The target was a ribosomal subunit interface protein from the Parcubacteria group, possibly a single domain of it. The site comprised a set of strands, their adjoining loops and a C-terminal helix.

Target sequence: MKIDLKTKNFEITPSIRNYLQDKLNAVDKFLPKDESIFAEVELAQTTKHHKKGDIFRAEVNLTMPGRLIRAVNETWDLRAAIDAMKDELQREITMNKEKNISLYRRGARLLKKLLRRN

The starting design was an 86-residue minibinder with two helices joined by a loop: SLRKKIKRYKKIIKKVEDIIKNLRKELKEVMEELHEEKEENPDDNQTPEAKYLRKRITKLMNQIVVYQNVIAMLEVLIAKAEKKLQ

Backbone model:
Amino acid sequence: MKIDLKTKNFEITPSIRNYLQDKLNAVDKFLPKDESIFAEVELAQTTKHHKKGDIFRAEVNLTMPGRLIRAVNETWDLRAAIDAMKDELQREITMNKEKNISLYRRGARLLKKLLRRN
Amino acid sequence: SLRKKIKRYKKIIKKVEDIIKNLRKELKEVMEELHEEKEENPDDNQTPEAKYLRKRITKLMNQIVVYQNVIAMLEVLIAKAEKKLQ
Repeated sequence: MKIDLKTKNFEITPSIRNYLQDKLNAVDKFLPKDESIFAEVELAQTTKHHKKGDIFRAEVNLTMPGRLIRAVNETWDLRAAIDAMKDELQREITMNKEKNISLYRRGARLLKKLLRRN
Repeated sequence: SLRKKIKRYKKIIKKVEDIIKNLRKELKEVMEELHEEKEENPDDNQTPEAKYLRKRITKLMNQIVVYQNVIAMLEVLIAKAEKKLQ
């Protein structure tokens, strides 16, 4: 999966970049084989204390055939925020079997139209 | 004749492959537009224009999948016809 990473209010380390990449690569097996699929990730640290100290936010926007999927998590630990974001993303991807059936039926309808013309 | 059907199916596949190629070109152009929009608005990943461009991208991806399904179905029809000719 191609990842476009943006950070806000902290400096990314190679360790965190690799952790993020590995987590999102684990999602690839649930995606159609399409090289154009891409994820836009924002990792942020709040500049203000919330109730219990610094908060880390992980957000992904996945662009794939027929779908825009957004997942967001905030917590005290950046790696935990990334984990929860990835789990939500994976869940959203796997719940949508019915869209694939619709695209298959559209293909069948288009094939019938093409066979009539040619 | 089965051979005539196979030739017809193969011609349709080639035509659909050309359609997919044009859709991929348009997809690349829209992705470049999204990239430019994001560079012009580095602090806001969710401008109305960026949201619109992402929707256009998913629609183009969808169209490509539909045409890919057509090719897959034609390949099955060709394989069945070739088996009957054996």

All structures and binding effects described here were computed, and none was measured. Each mutant was compared with the working design, the best one up to that point.

R8F, when placed in the starting design, shifted predicted binding unfavorably. R8, in the binder's first helix, had hydrogen-bonded to the backbone of target L115 and N118. Phenylalanine still lay against both but could not form those bonds, and binder I12 lost contact with target N118. These losses may together explain the decline.

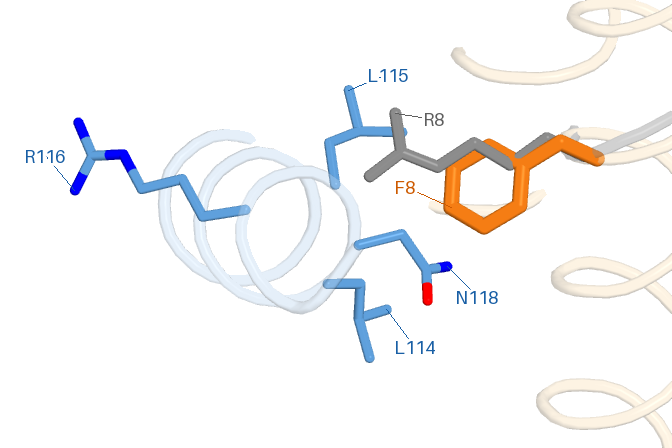
R8F beside target L114, L115, R116 and N118, with the old side chain gray, the new one orange and target residues blue. These views use one predicted model apiece and draw its polar contacts as dashes; some don't hold up in repeat predictions, and the text doesn't count them.

With the working design as the baseline, T58A kept predicted affinity about level. This second-helix position retained its backbone hydrogen bond to target G66 and its packing against G66 and L68, losing only target R67. The threonine side chain appeared dispensable.

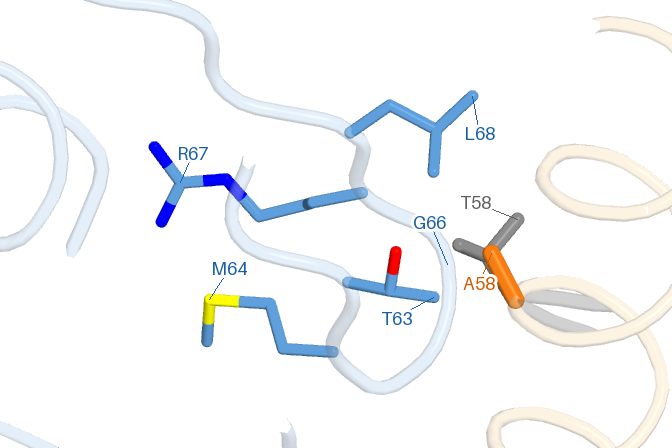
T58A near target G66, R67 and L68.

R8L, P42E, I57T and L77M together gave a much worse predicted binder. L8 lacked arginine's hydrogen bonds, E42 in the loop lost a backbone bond to target K6, and the smaller, polar T57 no longer reached target F38 and T63. M77 remained peripheral. The binder shifted, losing further contacts with target F38 and D4, and no one change could be blamed.

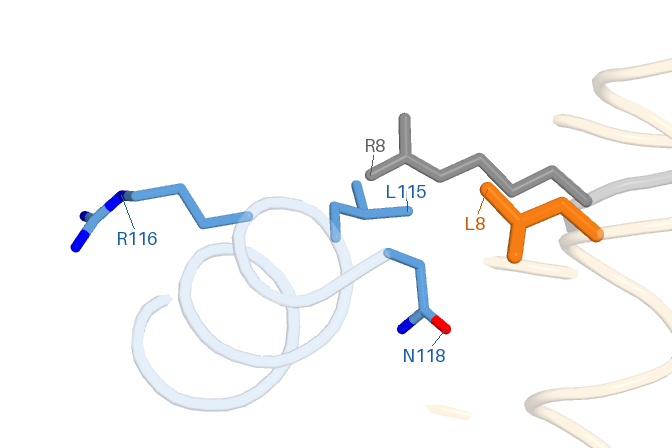
R8L near target L115, R116 and N118.

Y9M, N45D, K55L and M73K made predicted binding weaker. M9 only grazed target L115, where tyrosine had rested, and D45 brought a negative charge close to target E40. L55 gained contact with target L68. K73 hydrogen-bonded to target Y104 but put a charge beside nonpolar A108 and L111. The unfavorable placement of these charges may have outweighed the gains.

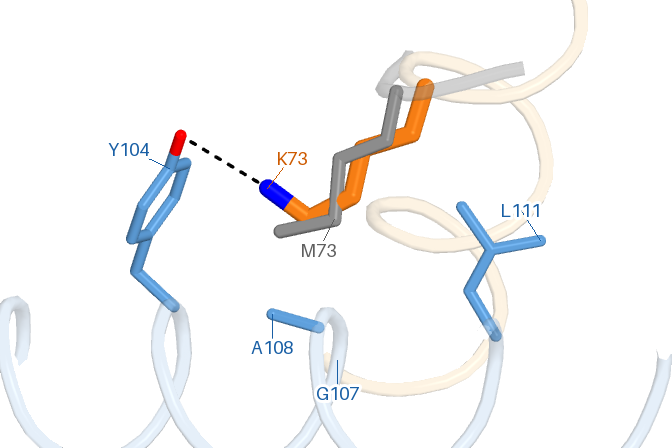
M73K against target Y104, G107, A108 and L111.

Y52A left computed binding about where it was. Neither side chain at this second-helix position made lasting contact with the target, consistent with a position outside the interface.

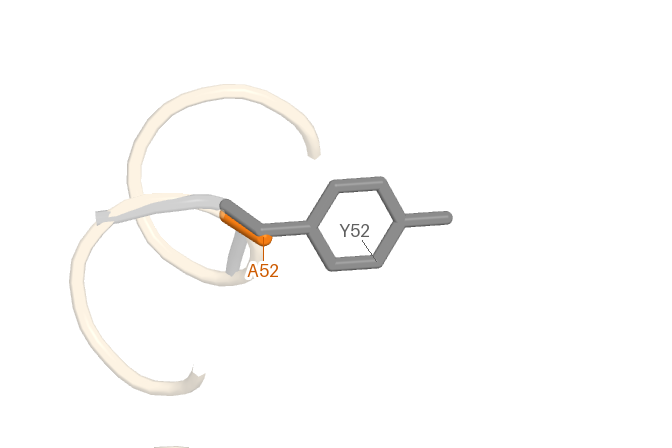
Y52A, with no target residue close enough to be drawn.

Relative to the working design, N62G raised predicted affinity. Asparagine, in the second helix, had hydrogen-bonded to the backbone of target G66 and touched G66 and L103, whereas glycine made only marginal contact. Its neighbors gained, however: binder T58 reached target T63, M61 reached target I37, and V66 reached target L103, although I57 lost target F38. Removing the side chain probably let the helix settle more closely. This mutant became the working design.

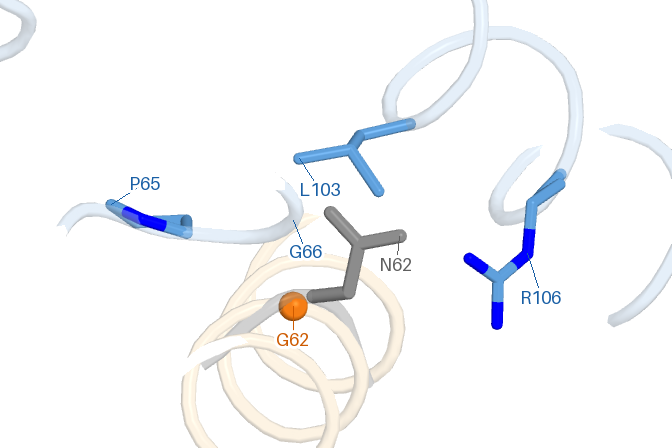
N62G near target P65, G66, L103 and R106.

V66I produced no appreciable change in predicted binding. Both branched side chains lay against L103 and R106 of the target helix, and the extra carbon found no new partner.

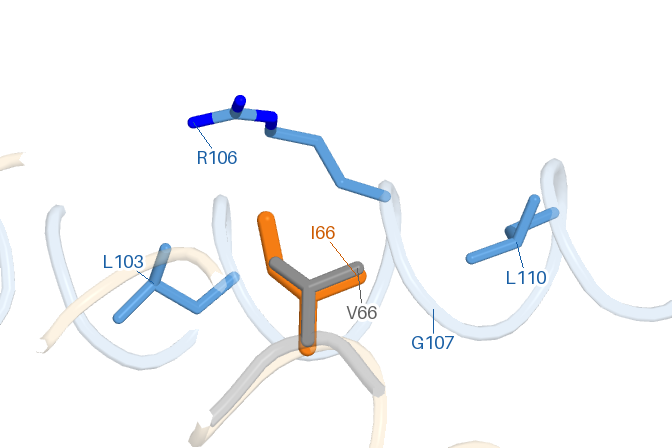
V66I against target L103, R106, G107 and L110.

L34R, P42S, R54H and I57E made predicted binding much weaker. R34, in the first helix, approached the like charge of target R70, and S42 lost the backbone bond to target K6. H54 gave up arginine's salt bridge to target E40 and its contact with L68. E57 paired with target R70 instead of packing on T63. The binder moved, and its K38 lost salt bridges to target D4 and E40, so the new ion pair apparently compensated poorly.

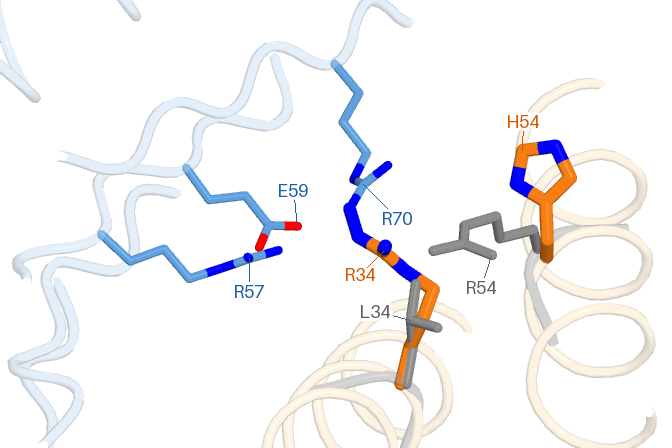
R54H and L34R near target R57, E59 and R70, with the old binder laid onto the new pose.

D43G, Q46N, T58A and N69Y, introduced together, shifted predicted binding favorably. In the loop, G43 kept a backbone bond to target K8, and the shorter N46 hydrogen-bonded to target E59 and N61, which glutamine had only brushed. A58 retained its backbone bond to target G66. In the second helix, Y69 replaced a hydrogen bond to the backbone of target L103 with packing against L103 and Y104. Binder I57 regained target F38, while P42 lost its bond to target K6. The new loop bonds and aromatic packing were plausible contributors, but neither was tested alone. All four changes were carried forward.

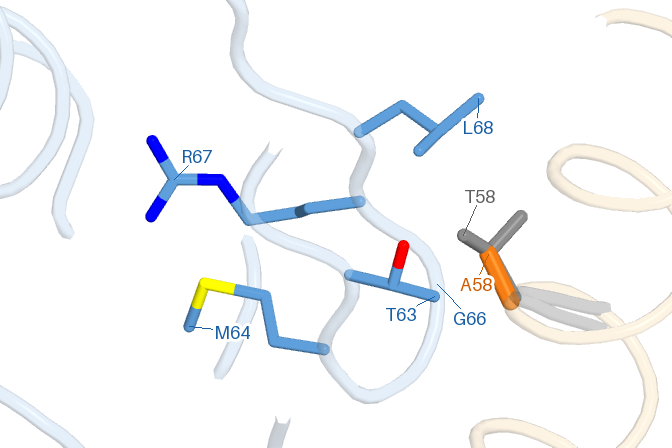
T58A near target T63, M64, G66, R67 and L68.

Against this new baseline, L34V, K55Y, A58F and L74E sharply lowered predicted affinity. The shorter V34 lost target F38, and Y55 found no stable partner. F58 added contacts with target G66, R67 and L68, while E74 set a carboxylate against target L111. The lost packing and the charge on a hydrophobic surface were possible causes, though their effects were not separated.

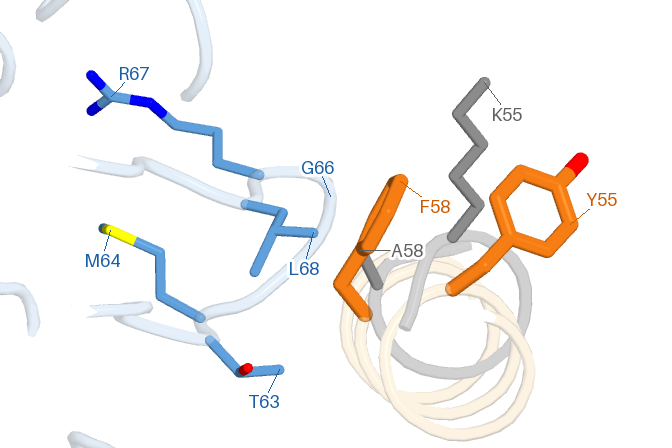
A58F and K55Y near target G66, R67 and L68.

K15Q gave a binder of about the same predicted strength. Lysine at this first-helix position had no persistent contact, and glutamine only skimmed target R117 and N118. Binder R8 and I12 gained contacts at that end of the target without evident benefit.

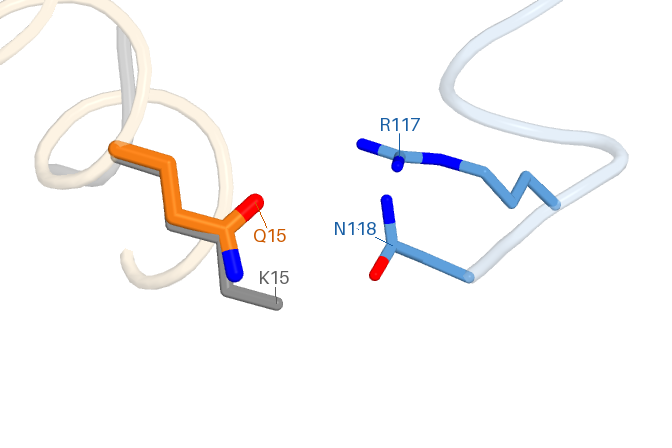
K15Q near target R117 and N118.

M61Q, Q63H, V66F and L77F made computed binding far weaker. Methionine had filled a patch formed by target S36, I37, T63, M64 and P65. Glutamine hydrogen-bonded to S36 and M64 there but lost I37 and T63. F66 exchanged target L103 and R106 for G107, H63 made no lasting contact, and F77 reached target L115, which binder R8 lost. The added polar bonds seemed a poor exchange for the original packing.

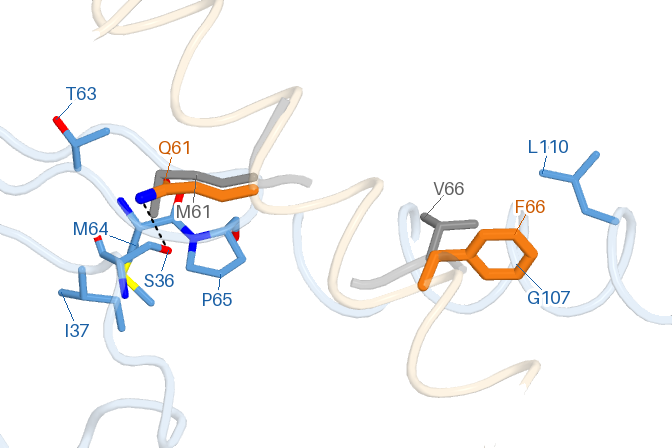
M61Q and V66F near target S36, M64, P65, G107 and L110.

R8Y, I12F, K38Y and N45D, when placed in the working design, shifted predicted binding very unfavorably. The changes removed the side chains that had bonded to target L115 (R8), D4 and E40 (K38), and E42 (N45), and enlarged position 12. No reliable bound arrangement emerged, so the new contacts could not be interpreted.

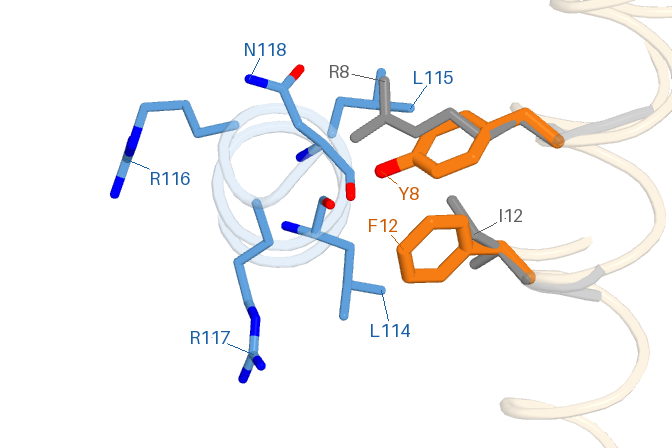
R8Y and I12F near target L114, L115 and N118, with the mutant laid onto the earlier design's pose.

L77K kept predicted affinity near baseline. Leucine, late in the second helix, had only grazed target L111 and L115, and lysine lay against L115. This peripheral position probably left room for the charge to remain in solvent.

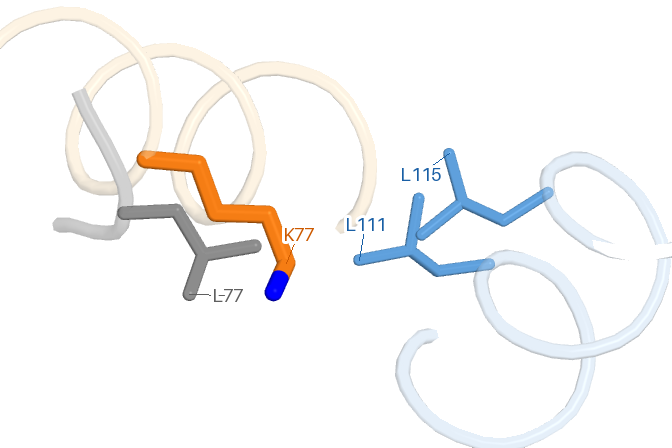
L77K near target L111 and L115.

K51Q brought essentially no change in predicted binding. Lysine had made no sustained contact from this second-helix position, and glutamine lightly touched target N61, L68 and R70. Binder N46 gained target R70 while L34 lost target F38.

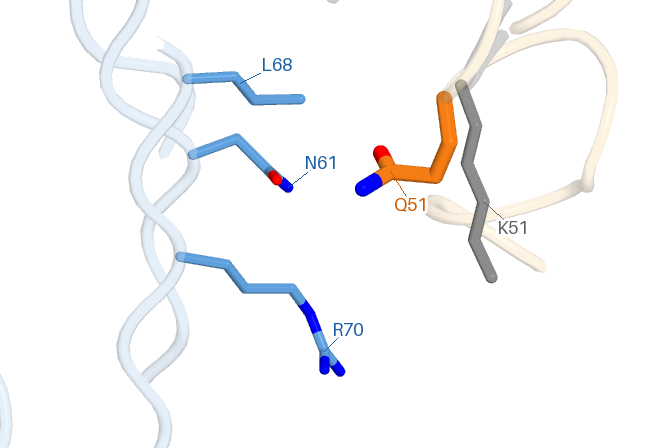
K51Q near target N61, L68 and R70.

M61F alone made predicted binding much weaker. The ring retained contact with target S36, I37, M64 and P65, lost T63 and reached D34. That exchange did not readily explain so large a decline, but a broad, rigid ring may have fitted the patch less well than a slimmer aliphatic chain.

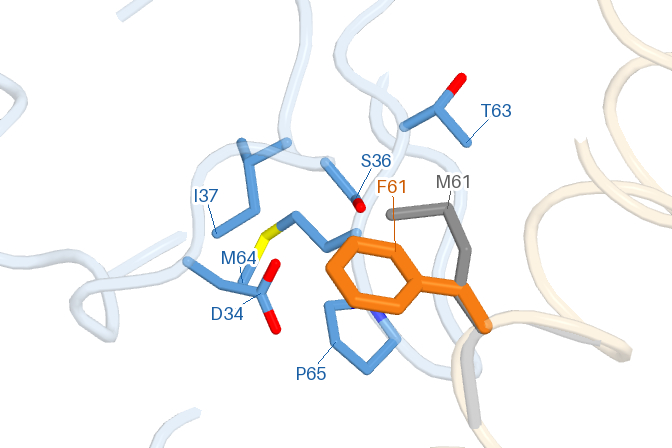
M61F against target D34, S36, I37, T63, M64 and P65.

R8F, placed this time in the updated working design, left predicted binding about where it was. Phenylalanine again lay against target L115 and N118 and lost the backbone bond to L115. Here R8 had no bond to target N118 to lose, which may explain why the same change had been costlier in the starting design.

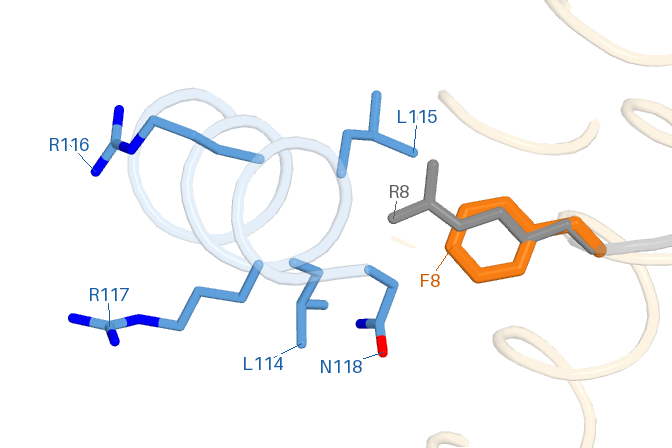
R8F near target L114, L115, R116, R117 and N118.

M31W, N45H, N46H and M61L together held predicted affinity at about baseline. W31 kept methionine's contact with target F38. The histidines lost the loop's hydrogen bonds to target E42, E59 and N61, and L61 kept target S36, M64 and P65 but not I37 or T63. Binder R24 gained a salt bridge to target D34 and P42 regained its bond to target K6, so gains may have offset losses.

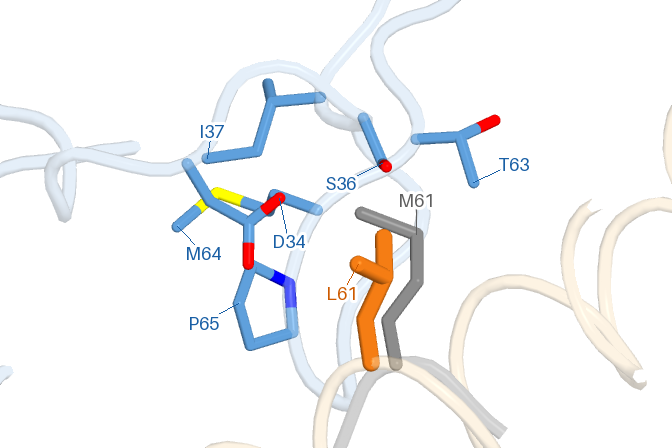
M61L against target D34, S36, I37, T63, M64 and P65.

The best design overall carried D43G, Q46N, T58A, N62G and N69Y. It was predicted to bind far better than the starting design, with a confidently modelled interface.

Final sequence: SLRKKIKRYKKIIKKVEDIIKNLRKELKEVMEELHEEKEENPGDNNTPEAKYLRKRIAKLMGQIVVYQYVIAMLEVLIAKAEKKLQ

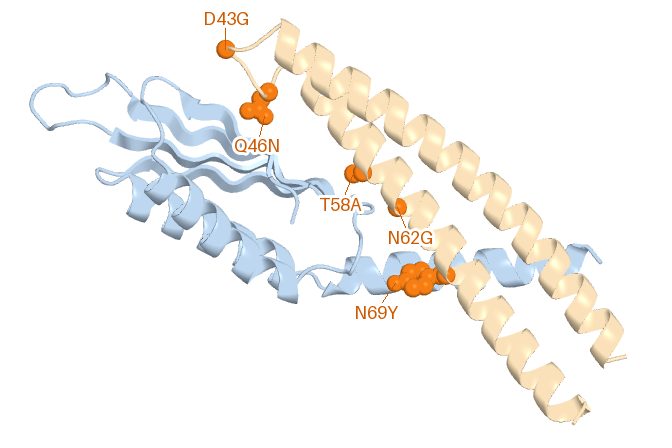
The final complex, with the target pale blue, the binder pale orange and side chains that differ from the start as orange spheres.

The predictions favored a largely nonpolar face on the binder's second helix. Position 61 suited methionine against the target's S36 and P65 patch, with leucine tolerated in one combination, and position 62 favored glycine over asparagine. Alanine sufficed at 58, which bonded to target G66 through its backbone. Binder V65, V66, Y67, Y69, V70, M73 and L74 covered the target helix from L103 to L111, while M31, L34 and I57 covered target F38.

On the strands, the favored design set positive K38 and R54 against the target's acidic patch at D4 and E40, with loop asparagines bonding to target E42, E59 and N61. Arginine at binder position 8 mattered in only one background, and positions 15, 51, 52 and 77 tolerated the single changes tried. The clearest thing to avoid was phenylalanine at 61. Mutants with several changes also argued, less directly, against polar residues at 57 and 61, charges at 34, 73 and 74, aspartate at 45, and loss of the salt bridges from 38 and 54.